Substitutions in a minibinder against a bacterial YdhG-like domain-containing protein

The target was a bacterial YdhG-like domain-containing protein: MTNSTMNPKVDEFLSKAKKWKEEYEKLRNIVLDCELTEEFKWMHPCYTFEKKNIVLIHGFKEYCALLFHKGALLQDAHGILIQQTENVQAARQIRFTNVQEIVEMETILKAYIYEAIEIEKAGLELGFL

The starting minibinder was: MKLTEEQQKKLIALAIKKMEEDYDVEESEVKEIEKQFEKEFVTVEEGLEAMDFFGIDPKEVGL

Here is the predicted structure of the unmutated complex.
Amino acid sequence: MTNSTMNPKVDEFLSKAKKWKEEYEKLRNIVLDCELTEEFKWMHPCYTFEKKNIVLIHGFKEYCALLFHKGALLQDAHGILIQQTENVQAARQIRFTNVQEIVEMETILKAYIYEAIEIEKAGLELGFL
Amino acid sequence: MKLTEEQQKKLIALAIKKMEEDYDVEESEVKEIEKQFEKEFVTVEEGLEAMDFFGIDPKEVGL
Repeated sequence: MTNSTMNPKVDEFLSKAKKWKEEYEKLRNIVLDCELTEEFKWMHPCYTFEKKNIVLIHGFKEYCALLFHKGALLQDAHGILIQQTENVQAARQIRFTNVQEIVEMETILKAYIYEAIEIEKAGLELGFL
Repeated sequence: MKLTEEQQKKLIALAIKKMEEDYDVEESEVKEIEKQFEKEFVTVEEGLEAMDFFGIDPKEVGL
């Protein structure tokens, strides 16, 4: 299969998922609407703009997350970005425990993703400390 | 600029430890994950991004 919008490694990841399967599928559909390239990095679905990581879909033991690699640079107008630990400088997460939460937030998630893309277009970085 | 072999091996070990703490990693998957991270954690930039994601202090790998 040579579908440029769906990566076979992500298809395999989803087919094997036992926890968060519906959440992964909904997040994938939302992110694919945002003109990103679907890749498989860090053992998870990862989405890039011009080879730069924008968001990653990741399941944890107690929640499913949409991770923004440069989330610290987002305005976070809705106050939903979570810093996983104090050692995480740039990355931020939006966390979900069911698929309905994702469905209800689709418009907000897309707005965050488009902002993240604009940050990459502008070349903004936190820098390596 | 590339990570040294020592830096890469340490980063991979720490990343897998973080995955085991926060995410269900089967013991049978560890070798596959190591091989994939060897391809993904090559440059210093890639390593620093991964360390940020996993919450790893760069000093732990000599950066």

All structures and binding effects here were computed, so experiments might show something different.

Carrying I33→L, the binder was predicted to bind more weakly than the starting design, which remained the current lead. Both side chains lay against target M43 from helix 2, but binder D22 lost its backbone hydrogen bond with target K61. Leucine is similarly hydrophobic but branches differently, which may have shifted how the binder sat.

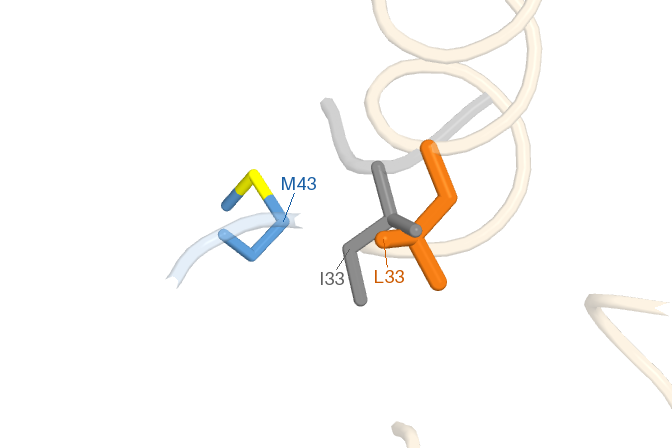
I33→L beside target M43, with the old side chain gray, the new one orange and target residues blue. Here and below, any dashes link polar atoms that lie close in one sampled model; the text counts only contacts that most of the models share.

As for E40→N with G55→W, modelled binding ended up far worse. In helix 2, E40 had touched target K41 and W42 and hydrogen-bonded to the W42 backbone, whereas asparagine only grazed W42. The new loop tryptophan reached target F60, Q84 and V88, while helix 3 lost contacts with target K52, N53 and Q89. Either the shorter reach or the added bulk could have been responsible.

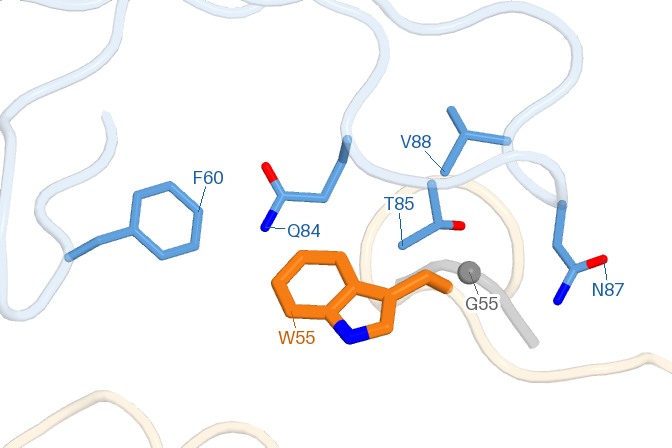
G55→W with target F60, Q84 and V88.

When A50→G was introduced into helix 3, predicted binding weakened. Both residues only brushed target W42, and binder F54 gained contact with that ring, so the contacts did not explain the loss. Glycine's flexibility may have made the helix less stable.

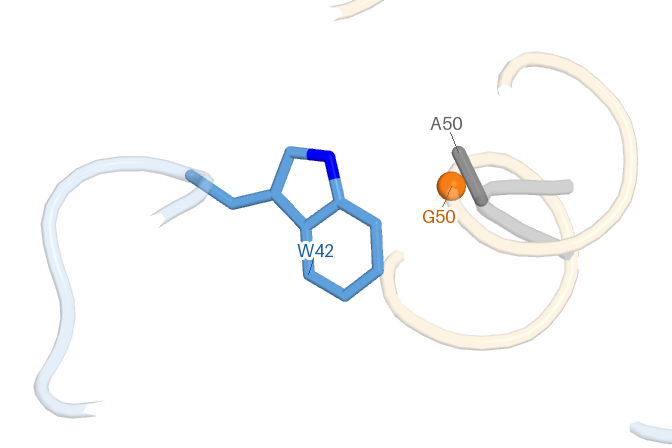
A50→G beside target W42.

The E45→D mutant was expected to bind about as tightly as the current lead, and was not kept. Shortening this helix 3 acid removed its salt bridge to target K52 and left it without a lasting target contact. The bridge apparently contributed little, as is common for charge pairs exposed to water.

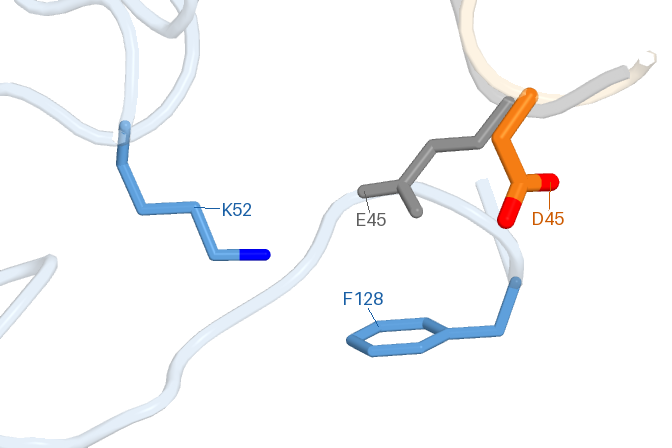
E45→D with target K52 and F128.

Carrying E45→D and A50→Q, the binder was predicted to be far weaker. The bridge to target K52 disappeared again. Glutamine settled against target W42, while binder E49 lost its packing with target W42 and N53. Since E45→D alone had made little difference, glutamine was the likely cause, perhaps by crowding its neighbour.

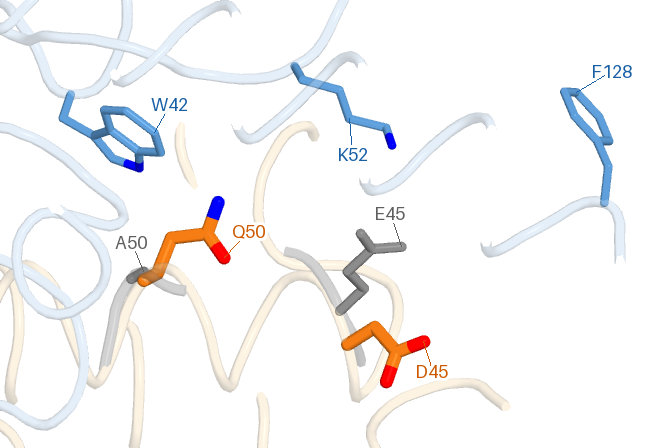
A50→Q and E45→D with target W42, K52 and F128.

As for E49→S, the binder ended up with worse computed binding. From helix 3, glutamate had touched target W42, N53 and H69 and hydrogen-bonded to N53. Serine kept only W42, which binder A50 now also touched. The lost contacts may have mattered in this design, as may serine's modest tendency to form helices.

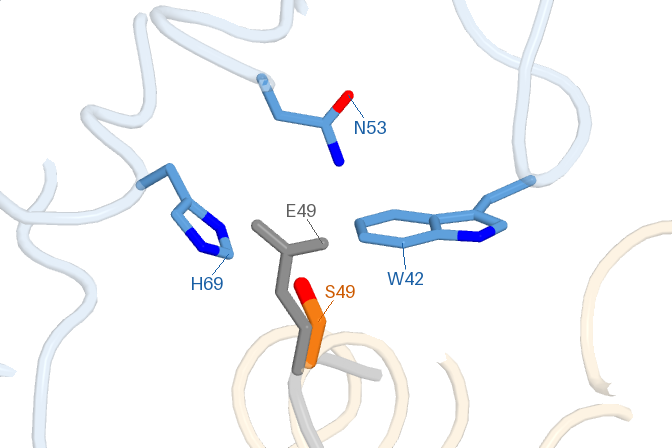
E49→S with target W42, N53 and H69.

Once F37→A was introduced into helix 2, binding was predicted to weaken. Phenylalanine had rested against target W42, but alanine made no persistent target contact. The backbone of binder E20 gained a hydrogen bond to target K61, and binder E45 lost its salt bridge. The missing aromatic packing was the simplest explanation.

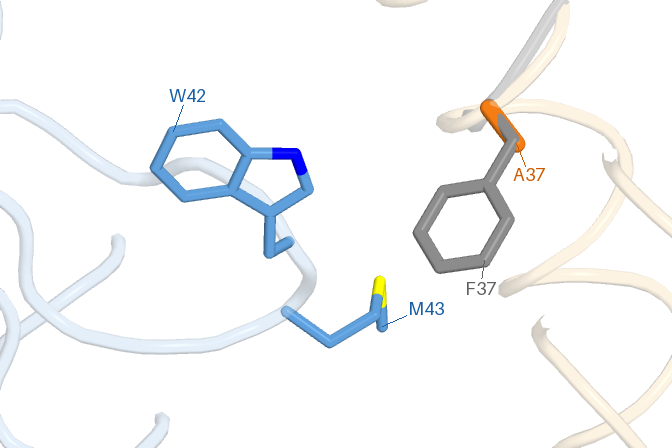
F37→A with target W42 and M43.

The Y23→Q mutant was predicted to bind more tightly, and became the current lead. The loop tyrosine had leaned against target H44 and H58, whereas glutamine hydrogen-bonded to H58. Histidine can donate or accept hydrogen bonds, so a flexible amide may have suited this spot better than a bulky ring.

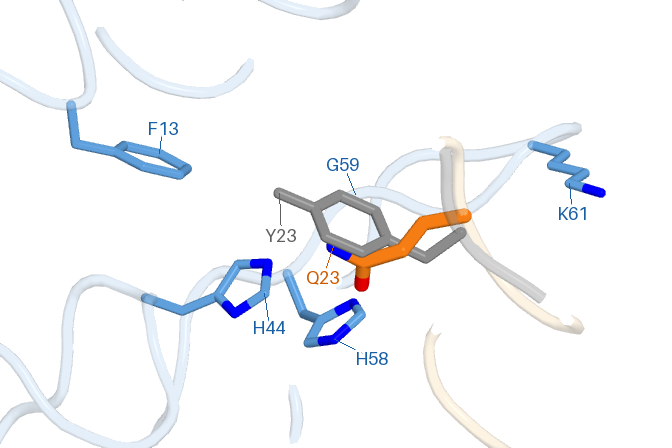
Y23→Q with target H44, H58, G59 and K61.

Carrying E49→D and F53→W, both in helix 3, the binder was modelled as weaker than the new lead. Aspartate kept target W42 and H69 but lost N53, while tryptophan kept target W42, L56 and L67 but lost H58. Binder Q23 gained a hydrogen bond to target H44, and binder E45 lost its salt bridge. The larger ring may have fitted poorly, but the two effects were not separated.

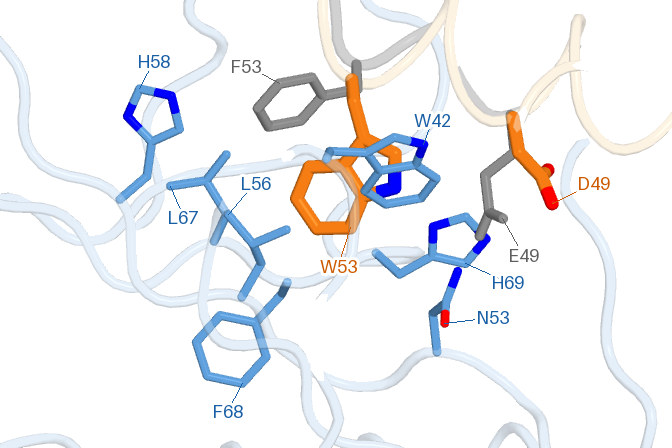
F53→W and E49→D with target W42, N53, L56, H58, L67 and H69.

As for D52→E, predicted binding ended up better, and the substitution joined Y23→Q in the current lead. Both acids hydrogen-bonded from helix 3 to the backbone of target Q89, A90 and A91; backbone NH groups are natural partners for a carboxylate. The longer side chain may have let the binder settle differently, since its Q23 and F53 gained contacts with target H44, and its A50 with target W42. Polar links to target Q84, K52 and N53 were lost.

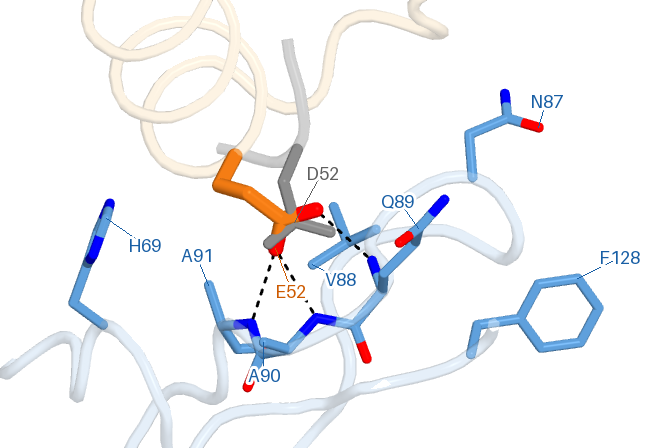
D52→E with target V88, Q89, A90 and A91.

When D24→A and F54→M were introduced together, computed binding weakened greatly. Loop position 24 had no lasting target contact in either form. In helix 3, F54 had lain against target W42, while methionine only skimmed W42 and target Q84. Binder D22 and Q23 also lost hydrogen bonds to target K61 and H44. Losing the ring was a plausible cause, though this pair could not establish it.

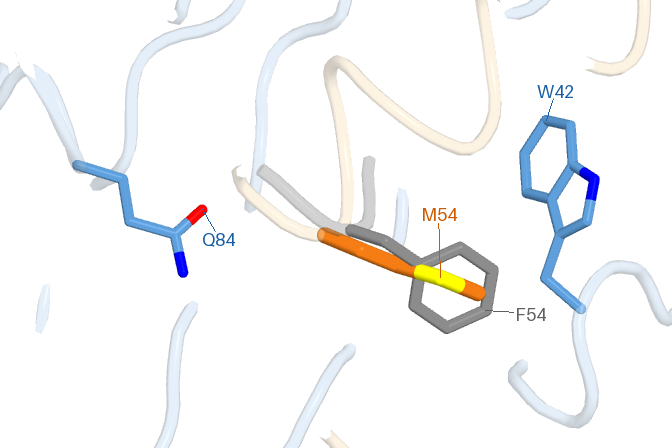
F54→M with target W42 and Q84.

The D22→I mutant was expected to bind less tightly than the current lead. This helix 1 position kept its packing with target F60 and its backbone hydrogen bond with target K61, and even added contact with target H58. The contacts therefore left the result unexplained, although a negative charge near K61 may have been useful.

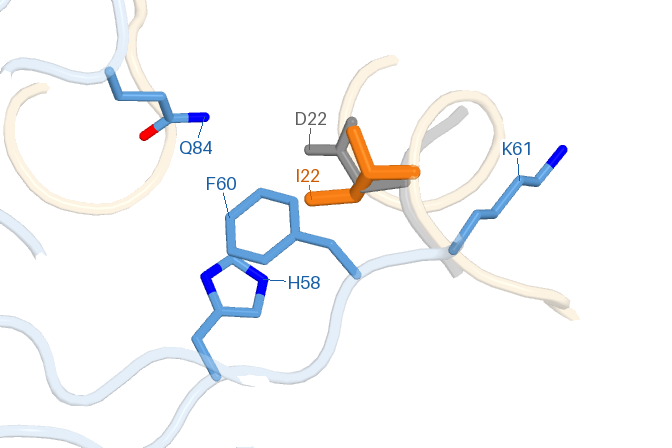
D22→I with target H58, F60, K61 and Q84.

Carrying D24→A and F53→V, the binder was predicted to be about as strong as the current lead, which stayed unchanged. Valine retained target W42 and L56 but gave up H44, H58 and L67. Several hydrogen bonds rearranged, and binder F54 reached target H58, perhaps compensating. At least in this pairing, position 53 did not need a ring.

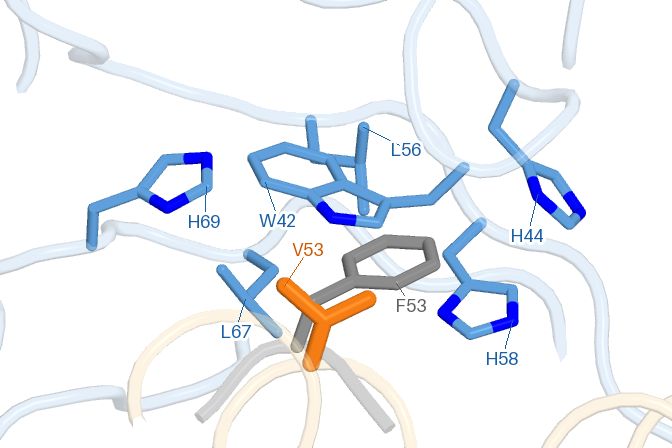
F53→V with target W42, H44, L56, H58 and L67.

As for Q8→K with E49→D, modelled binding ended up better, and both were carried forward. Position 8 in helix 1 had no stable target contact before or after. Aspartate still touched target W42 and H69, and its backbone gained a hydrogen bond to H69. That bond may have helped, but so might the lysine's charge. E49→D had earlier appeared in a losing pair on a different lead, so its own contribution remained uncertain.

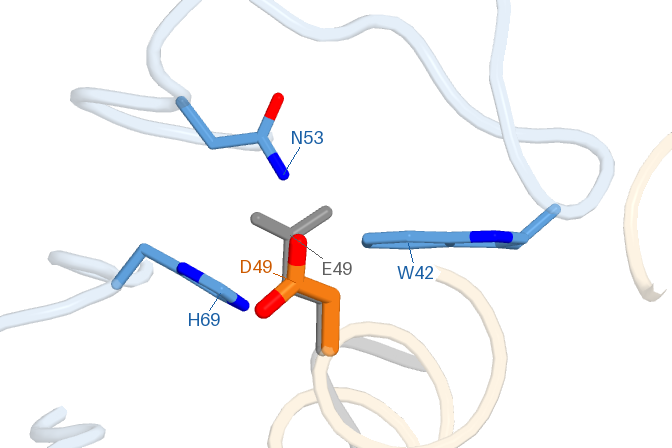
E49→D with target W42, N53 and H69.

With I33→T and F53→Y introduced, binding was predicted to weaken. Threonine still touched target M43. Tyrosine added hydrogen bonds to target H44 and H58, but binder D49 lost its hold on target H69. Either a more polar residue against methionine or the need to accommodate tyrosine's hydroxyl could have outweighed the new bonds.

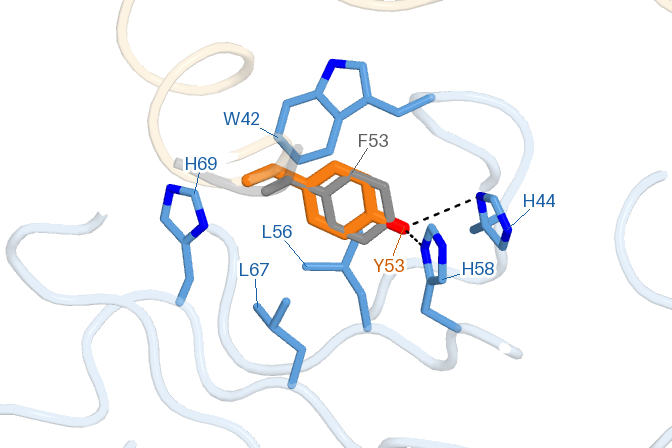
F53→Y with target W42, H44, L56, H58, L67 and H69.

The D49→A mutant was computed to bind about as tightly as the current lead, so aspartate stayed. Alanine no longer packed with target H69, but kept the backbone hydrogen bond to it and the contact with target W42. The acid thus seemed dispensable here. Serine's earlier loss may have reflected its lack of that bond or its lower helix preference more than its size.

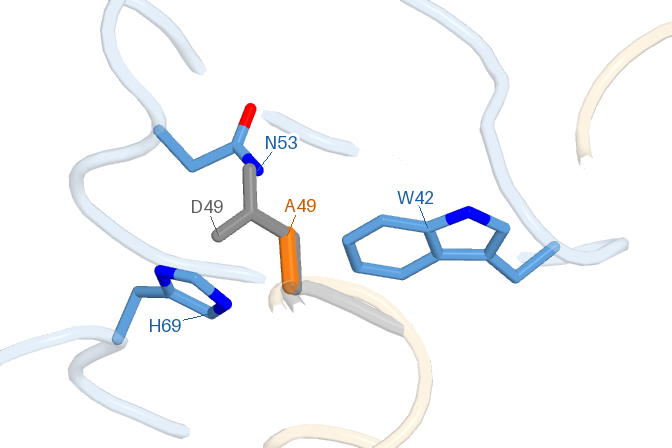
D49→A with target W42, N53 and H69.

Carrying F54→L, the binder was predicted to be weaker. Leucine lost target W42 and only brushed target Q84. Binder F53 came away from target H44 and H58, and binder D49 traded its hydrogen bond to target H69 for one to N53. Binder Q23 gained contacts with target H58 and G59, apparently too little to compensate. The flat ring may have both engaged W42 and positioned its neighbours.

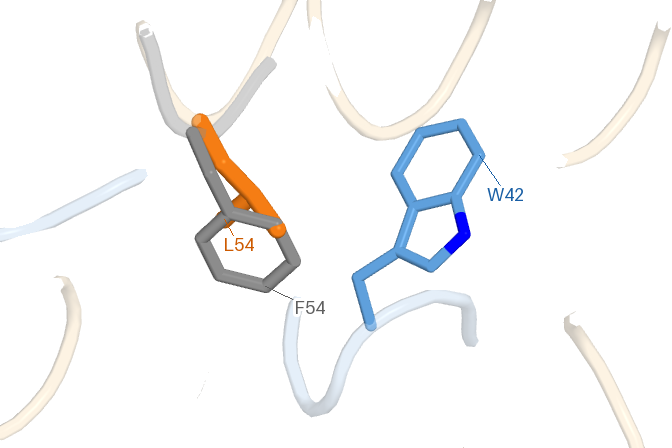
F54→L beside target W42.

As for F54→S, predicted binding ended up far worse. Serine also lost target W42, and the surrounding contacts changed as they had with leucine, so contacts alone did not explain the larger drop. Leucine probably preserved some hydrophobic bulk that small, polar serine could not supply.

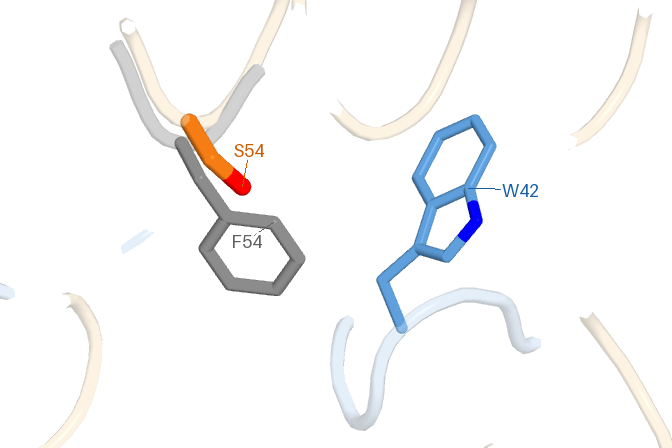
F54→S beside target W42.

The best design overall carried Q8→K, Y23→Q, E49→D and D52→E. It was predicted to bind far better than the start, and its interface was modelled with confidence. Its sequence was: MKLTEEQKKKLIALAIKKMEEDQDVEESEVKEIEKQFEKEFVTVEEGLDAMEFFGIDPKEVGL

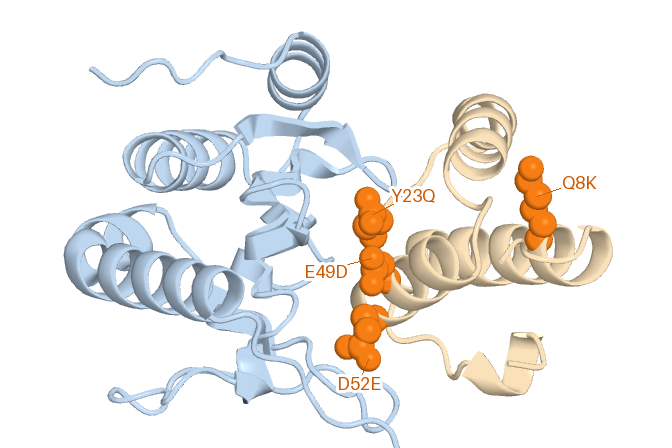
The final complex, with the target pale blue, the binder pale orange and side chains that differ from the start as orange spheres.

Taken together, the predictions favored a binder that surrounded target W42 with aromatic residues, here F37, F41 and F54, and covered target M43 with M19, I33, Q36 and F37. The evidence was clearest for phenylalanine at binder positions 37 and 54, where every mutant lacking the ring fared worse. Isoleucine was preferred at 33 and alanine at 50. Position 53 suited a hydrophobic side chain facing target W42 and L56, with valine tolerated in one pairing.

Around that patch, the predictions favored glutamate at binder position 52 against the backbone of target Q89 to A91, glutamine at 23 beside target H44 and H58, and aspartate at 22 beside target F60 and K61. Binder E40 held the backbone of target W42, though it was never tested alone. Position 49 accepted aspartate or alanine with its backbone bonded to target H69, and the salt bridge from binder E45 was expendable. The changes to avoid in the binder were glycine and probably glutamine at 50, serine at 49, isoleucine at 22, leucine at 33, and loss of the ring at 37 or 54. Tryptophan or tyrosine at 53 and tryptophan at 55 also looked unpromising, but only on the evidence of paired substitutions.